# Substitutions in an antibody Fv directed at human FDXACB1

A lysine on a surface loop marked the site on the target, human ferredoxin-fold anticodon-binding domain-containing protein 1 (FDXACB1). A second lysine followed it, and a pair of acidic residues lay just beyond. The binder was an antibody Fv. All structures here were computed, and every statement about binding rests on a prediction for the interface, not on a measurement.

Target sequence: LYPPCYVHDVSFWIDQKKGFDELEFHTVARAVSQDTIISIQFLSRFQHPKTQQVSLCYRLTYQTCDKALTQQQVASMQSQFRKEIQQHLYVIPR

Starting Fv: VH: QVQLVQSGAEVKKPGATVKISCKVSGYTFTSYYMHWVQQAPGKGLEWMGRVDPEDGMTKYDPKFQGRVTITADTSTDTAYMELSSLRSEDTAVYYCARDYWDKSYFRYFDYWGQGTLVTVSS VL: DIVMTQSPDSLAVSLGERATINCKSSQSVLYSPDNKNYLAWYQQKPGQPPKLLIYYASTRESGVPDRFSGSGSGTDFTLTISSLQAEDVAVYYCQQYYSTPTFGQGTKLEQL

The predicted pose of the binder on its target:
């Protein structure tokens, strides 16, 4: 039997000149979730045809080995993660 | 043709401050980050930090944080690196380097200044 | 920080022979959004700044001779000089730009 897991996607516009630091993205995810995010999967890159803005989408999987997570705890972590990447990675969440 | 021309060699005493200039030509200064790299005698290359000349935003390697200040003057197309509280181990050649920006999210260095030797001795 | 380790620290190669320099990163430098390895190679001769040779692990910079090639993926990378010329005697550095830039310690290439 596996503990329950929760999957949330995050997508955001990046600043192409400043760049998007994927290593820092992983670091923020680990810090905000206290290592509860066990998987970070890149899903897609989209370039808007009119504005040329680029968005990225990642899938986050939340799970623990030693305590049950609630949907509300995961939603709170996801919300905080979205705020942190905007502040630290020059991204605009979608 | 792209050129990065640095100020001349300097001799400093421990505790002093040095400010090295890097004047650019042949490209739009505000379109690329300017980076600074240290190379101690007989040693490899070590990234110090960068500035975006467009808005003045910087990022520094923690090793130099608190002692390094990197700036850009768009009126003269010149970047500066200032290193304070100099120590003997700061004796090195310092390079400015332009990153290459071609839709890349991170950048490698396609043009380098000629280097500036800073010697710190008592 | 991503640690870049080169091997060997030095090597001597006869003119016309192949030289191989390895670079290993402490973690992957494969950038997910464009699926490219953010790895560059530089050549540095005494008294000169580094010169870019290769970017994206295998793409040669304009003006760099065909005898220079890069290969590898993820964490393991190789610079190859297929037929050494006298002017290729230099120190070679790998550099990752996946995150905050870091360089390998350098490899000194000498003529045997």
């Amino acid at each position: 039997l596996y503990p329950p897991c929760y999957v949330h996607d995050v997508s955001f516009w990046i600043d192409q000149k400043k760049g998007f630091d994927e290593l820092e993205f992983h670091t923020v995810a680990r810090a905000v979730s206290q290592d509860t995010i066990i998987s970070i999967q890149f899903l897609s890159r989209f370039q808007h045809p009119k504005t040329q803005q680029v968005s990225l989408c990642y899938r986050l999987t939340y799970q623990t080995c030693d305590k049950a997570l609630t949907q509300q705890q995961v939603a709170s972590m996801q919300s905080q993660f979205r705020k942190e990447i905007q502040q630290h990675l020059y991204v605009i969440p979608r | 043709q792209v050129q990065l021309v640095q100020s001349g060699a300097e001799v400093k005493k421990p505790g002093a401050t040095v400010k090295i200039s890097c004047k650019v030509s042949g490209y739009t200064f505000t379109s690329y980050y300017m980076h600074w790299v240290q190379q101690a005698p007989g040693k490899g290359l070590e990234w110090m930090g960068r500035v975006d000349p467009e808005d003045g935003m910087t990022k520094y390697d923690p090793k130099f944080q608190g002692r390094v200040t990197i700036t850009a003057d768009t009126s003269t197309d010149t970047a500066y690196m200032e290193l304070s509280s100099l120590r003997s181990e700061d004796t090195a050649v310092y390079y400015c380097a332009r990153d290459y920006w071609d839709k890349s999210y991170f950048r490698y260095f396609d043009y380098w200044g000629q280097g500036t030797l800073v010697t710190v001795s008592s | 920080d991503i640690v870049m380790t080169q091997s060997p620290d030095s090597l001597a190669v006869s003119l016309g022979e192949r030289a191989t320099i390895n670079c290993k990163s402490s973690q992957s430098v494969l950038y997910s959004p464009d699926n490219k390895n953010y790895l560059a190679w530089y050549q540095q001769k005494p008294g000169q700044p580094p010169k870019l040779l290769i970017y994206y692990a295998s793409t040669r910079e304009s003006g760099v001779p065909d005898r220079f090639s890069g290969s590898g993926s993820g964490t393991d990378f190789t610079l190859t000089i297929s037929s050494l010329q006298a002017e290729d005697v230099a120190v070679y550095y790998c550099q990752q730009y996946y995150s905050t830039p870091t360089f390998g310690q350098g490899t000194k290439l000498e003529q045997l």

The prefixes H: and L: denote the binder's heavy and light chains, while target residues have no prefix. Numbering is sequential along each chain.

In the starting model, H:Asp52, H:Glu54 and H:Asp55 of CDR-H2 formed salt bridges to the lysine pair, Lys17 and Lys18. CDR-H3 lay along the stretch from Ile14 to Asp21, and the light chain covered helical Glu22 and Leu23 and strand residues Phe42 and Leu56. Each candidate was made from, and compared with, the best design so far, called the parent.

## H:S31Q/L:S99L

Compared with the parent, the binder carrying H:S31Q/L:S99L showed a large loss of predicted affinity. H:Ser31 in CDR-H1 had only grazed Lys17, whereas L:Ser99 in CDR-L3 had hydrogen-bonded to Asp21 and rested against Leu23. A leucine side chain cannot make that bond, but the candidate could not be placed reliably on the target, and neither substitution could be blamed alone. Both were dropped.

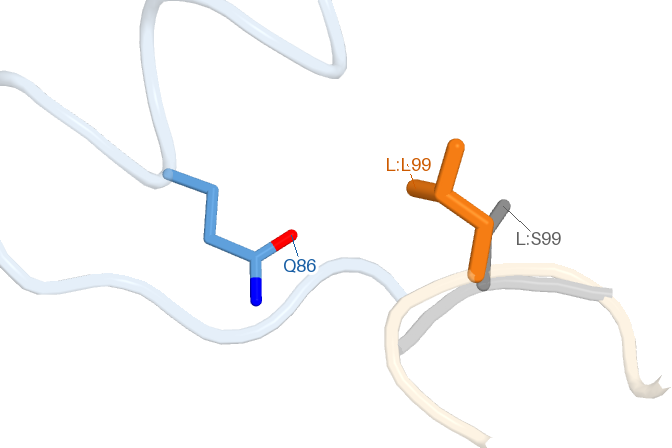
L:S99L near Gln86, with the parent superimposed on the candidate's pose, the old side chain in gray, the new in orange and the target residue in blue. Throughout, dashed lines are the polar contacts of just the one model drawn; the text goes by what most predictions agree on, which may be fewer bonds.

## H:W101Y/H:F106W

Modeling suggested that, upon H:W101Y/H:F106W, the binder gained a great deal of affinity. In CDR-H3, H:Tyr101 kept the tryptophan's hydrogen bond to the Gln16 backbone, though not its packing against Gln16 and Lys17. H:Phe106 had simply leaned on Asp21, but H:Trp106, whose ring carries an NH donor, hydrogen-bonded to it.

Among other shifts, H:Lys103 gained a backbone hydrogen bond with Phe20, and L:Ser99 lost its bond to Asp21. The new tryptophan bond was a plausible contributor, although the substitutions were not separated. This candidate became the parent.

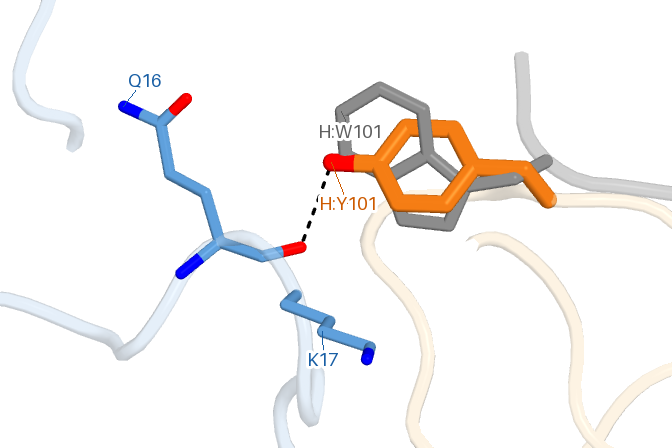
H:W101Y beside Gln16 and Lys17.

## H:E54I

Benchmarked against the parent, the H:E54I variant ranked far lower for predicted binding. H:Glu54 had formed a salt bridge with Lys17, and with isoleucine no dependable binding geometry emerged. Replacing a carboxylate with a branched hydrocarbon probably deprived the lysine of an important partner. The parent was kept.

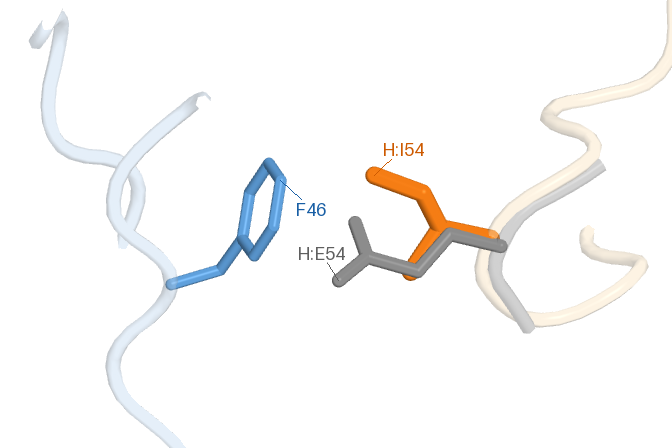
H:E54I near Phe46, with the parent overlaid on the candidate's pose.

## H:R107W

Relative to the parent, the binder carrying H:R107W showed a steep drop in computed affinity. H:Arg107 in CDR-H3 had donated a hydrogen bond to the Lys17 backbone. A rigid indole presumably could not match the reach of arginine, although the candidate's placement was too uncertain to show this. Arginine stayed.

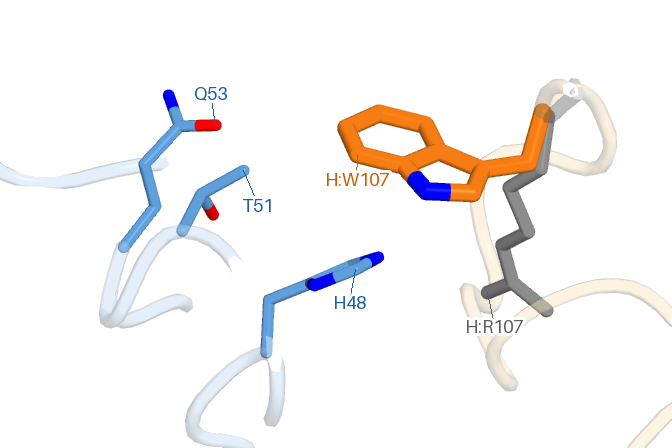
H:R107W with His48, Thr51 and Gln53, the parent superimposed on the candidate's pose.

## L:Q27T

Modeling suggested that, upon L:Q27T, the binder retained about the same affinity. L:Gln27 in CDR-L1 had merely brushed Leu23, and the shorter threonine made no persistent contact. L:Tyr31 also lost its packing against Phe20, at no evident cost. The position appeared peripheral, and the substitution was not carried forward.

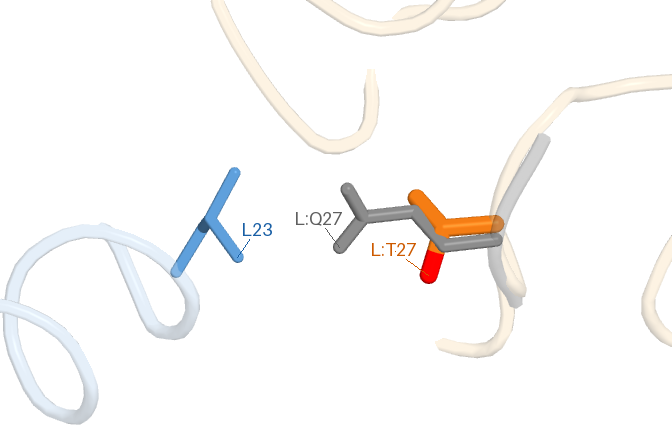
L:Q27T beside Leu23.

## H:K103I

Set against the parent, the H:K103I variant ranked higher for predicted binding. H:Lys103 in CDR-H3 had packed against Val54 but held its positive charge near Arg45. Isoleucine preserved the backbone hydrogen bond with Phe20 and packed against Ile14. Relief of charge repulsion and the new hydrophobic contact probably both helped. This candidate became the parent.

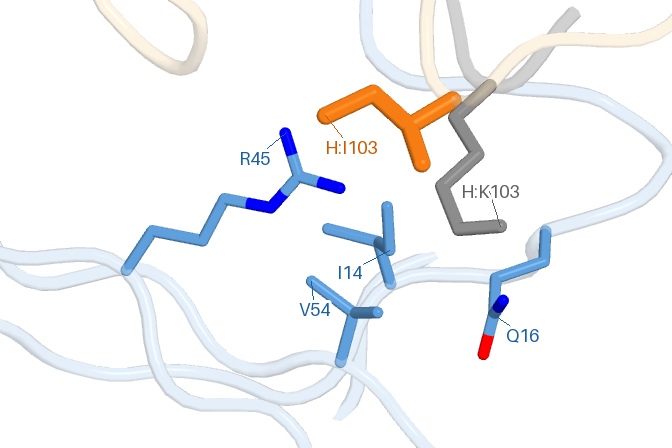
H:K103I among Ile14, Gln16, Arg45 and Val54.

## H:S31I/L:S32M

In comparison to the parent, the binder carrying H:S31I/L:S32M showed essentially no change in predicted affinity. H:Ile31 just reached Lys17, where serine had made no lasting contact. In CDR-L1, L:Met32 kept the backbone hydrogen bond to Glu22 and the contact with Phe42, but exchanged the serine hydroxyl's bond to Glu22 for packing. That trade may have been roughly even. Neither substitution was adopted.

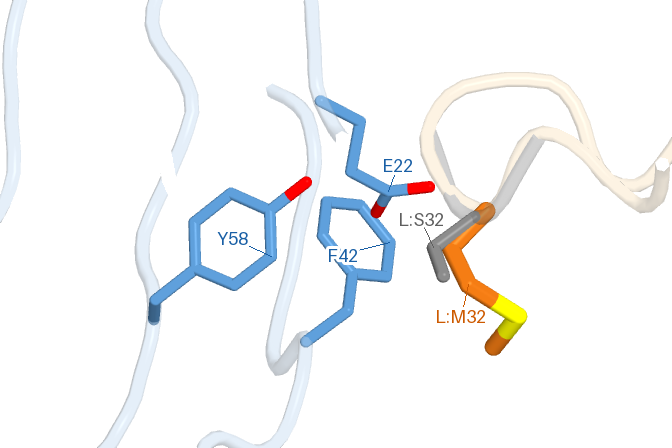
L:S32M with Glu22, Phe42 and Tyr58.

## H:S31E/H:W106R

Modeling indicated that, upon H:S31E/H:W106R, the binder lost much of its affinity. H:Glu31 gained only a glancing contact with Lys17. Arginine might have seemed a natural partner for Asp21, yet H:Arg106 lost the tryptophan's hydrogen bond and found no stable replacement.

H:Ile103 and H:Tyr105 also lost their backbone bonds with Phe20, while H:Ile103 picked up contacts with Gln16 and Arg45. This suggested that tryptophan had helped to seat CDR-H3, though an effect of H:S31E could not be excluded. The parent stood.

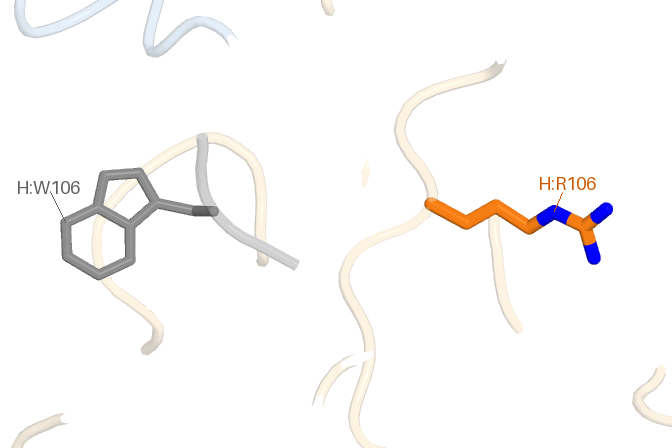
H:W106R, with the parent overlaid on the candidate's pose and no target residue near enough to draw.

## H:Y105K/H:R107W

Benchmarked against the parent, the H:Y105K/H:R107W variant ranked much lower for computed binding. H:Tyr105 had lain across Gly19, Phe20, Asp21 and Tyr90, with its backbone bonded to that of Phe20. Lysine kept only the Gly19 and Asp21 contacts, and H:Trp107 lost the arginine's bond to Lys17. Because H:R107W had been very damaging alone, the cost of H:Y105K remained unknown. Both were discarded.

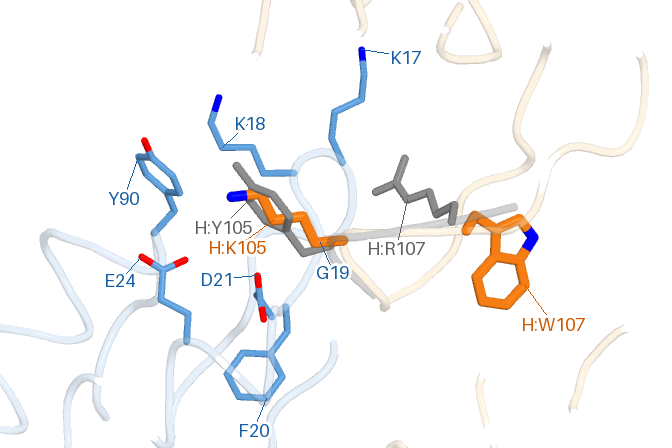
H:Y105K/H:R107W with Lys17 through Asp21, Glu24 and Tyr90.

## H:S31D/H:M57E

Compared with the parent, the binder carrying H:S31D/H:M57E showed a gain in predicted affinity. H:Met57 in CDR-H2 had lightly touched Lys18 and Tyr90. Glutamate, similar in length but charged, formed a salt bridge with the former and a hydrogen bond with the latter.

H:Asp31 only skimmed Lys17, which the serine had not engaged. The contacts therefore pointed to H:Glu57, although extra negative charge near the lysines could have helped from either position. Both substitutions passed into the new parent.

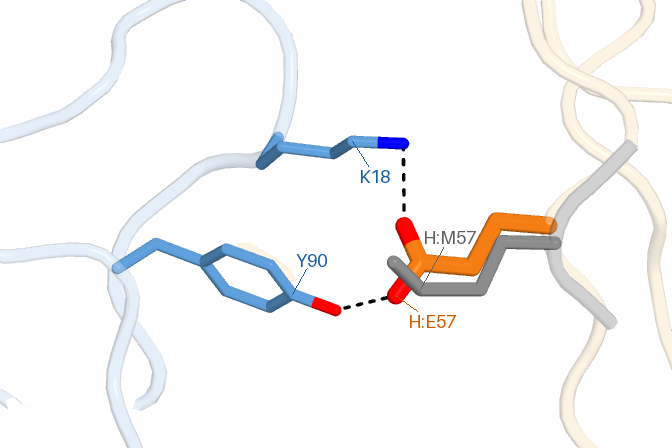
H:M57E with Lys18 and Tyr90.

## H:Y101N

Modeling suggested that, upon H:Y101N, the binder largely held its affinity. In this parent, H:Tyr101 packed against Gln16 and Lys17 and hydrogen-bonded to their backbones, whereas asparagine scarcely reached either. Elsewhere, the L:Pro33 backbone gained a bond to Arg45. The contacts did not readily explain this tolerance, but an aromatic ring appeared dispensable here. Tyrosine was retained.

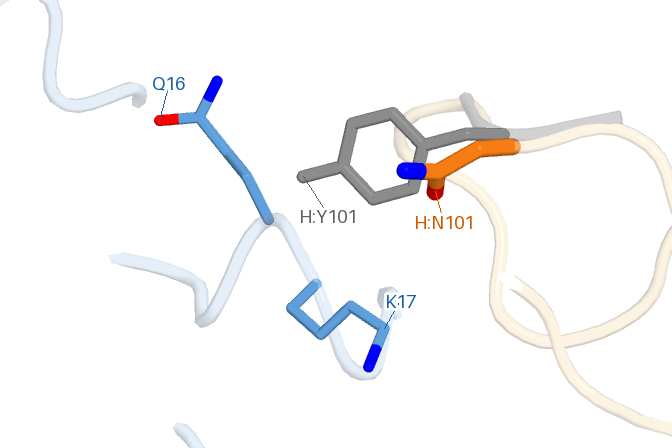
H:Y101N beside Gln16 and Lys17.

## H:E54Q/L:P33V

Judged against the parent, the H:E54Q/L:P33V variant ranked lower for predicted binding. H:Gln54 reduced the salt bridge with Lys17 to a hydrogen bond, while L:Val33 in CDR-L1 packed against Phe42 and Leu56 as proline had. H:Tyr101 lost its bond to Gln16, and L:Tyr31 its packing against Phe20.

Loss of charge was the simpler explanation and agreed with H:E54I, but removing proline might also have loosened CDR-L1. The parent was unchanged.

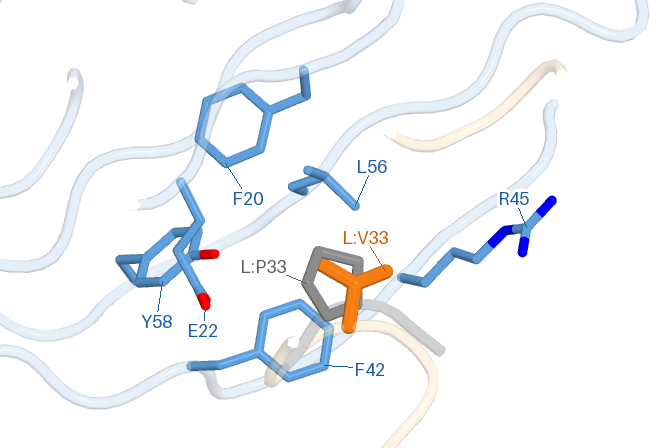
L:P33V with Phe42, Leu56 and neighbors including Phe20 and Arg45.

## H:R50W/H:I103Q

Relative to the parent, the binder carrying H:R50W/H:I103Q showed a loss of modeled affinity. H:Arg50 in CDR-H2 had made marginal contact with Lys18, and tryptophan made none that persisted. H:Gln103 kept the backbone bond with Phe20 but lay against Gln16 instead of Ile14.

H:Tyr101 lost its bond to Gln16, while H:Tyr33 and H:Arg107 gained contacts with the lysine pair. Giving up hydrophobic packing may have caused the decline, but H:R50W could have shared in it. Neither substitution was kept.

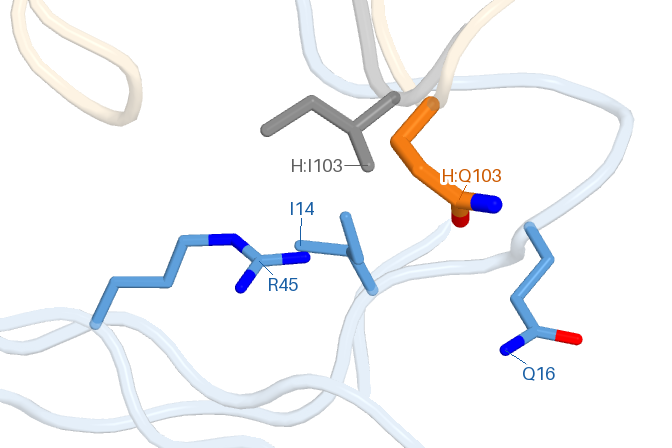
H:I103Q with Ile14, Gln16 and Arg45.

## H:D55S

Modeling indicated that, upon H:D55S, the binder lost affinity sharply. H:Asp55 had formed a salt bridge with Lys18, and the serine variant settled into no trustworthy pose. The nearby H:Asp52 and H:Glu57 apparently could not make up for the missing carboxylate. Aspartate stayed.

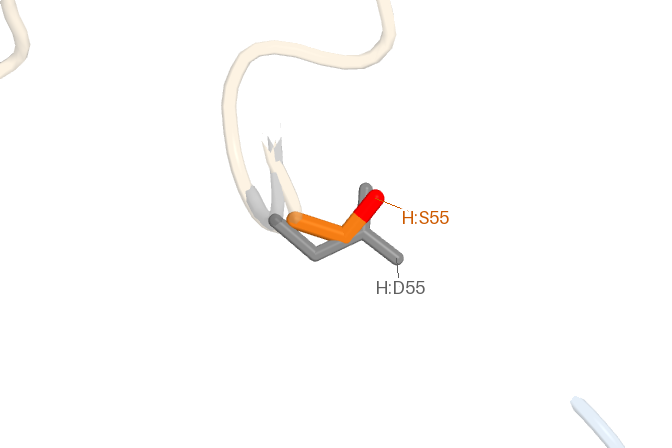
H:D55S, with the parent superimposed on the candidate's pose and no target residue within drawing range.

## The resulting design and the target's preferences

The best design carried H:S31D/H:M57E/H:W101Y/H:K103I/H:F106W and an unchanged light chain. It ranked far above the starting Fv for predicted binding, and its interface was modeled with confidence.

Final Fv: VH: QVQLVQSGAEVKKPGATVKISCKVSGYTFTDYYMHWVQQAPGKGLEWMGRVDPEDGETKYDPKFQGRVTITADTSTDTAYMELSSLRSEDTAVYYCARDYYDISYWRYFDYWGQGTLVTVSS VL: DIVMTQSPDSLAVSLGERATINCKSSQSVLYSPDNKNYLAWYQQKPGQPPKLLIYYASTRESGVPDRFSGSGSGTDFTLTISSLQAEDVAVYYCQQYYSTPTFGQGTKLEQL

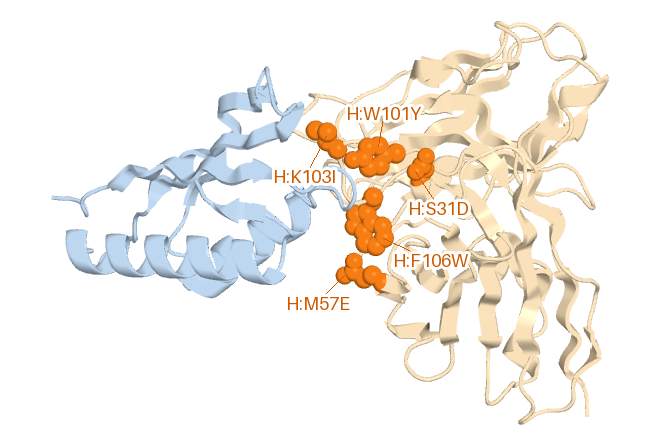
The whole final complex, with the target in pale blue, the binder in pale orange and side chains that differ from the start as orange spheres.

The predictions favored an acidic CDR-H2 around Lys17 and Lys18, built from H:Asp52, H:Glu54, H:Asp55 and H:Glu57. In CDR-H3, they favored hydrophobic H:Ile103 against Ile14, the ring donor of H:Trp106 at Asp21 and H:Arg107 reaching the Lys17 backbone, with H:Ile103 and H:Tyr105 pairing their backbones with Phe20. L:Tyr31, L:Ser32, L:Pro33, L:Tyr98 and L:Ser99 completed the interface with hydrogen bonds and packing around Glu22, Leu23 and Phe42. Positions H:101, L:27 and L:32 tolerated the replacements tried.

The predictions argued most clearly against removing the acid at H:54 or H:55, placing tryptophan at H:107, or leaving lysine at H:103 beside Arg45. Arginine at H:106, glutamine at H:103 and leucine at L:99 also looked best avoided, although each was seen only alongside another substitution.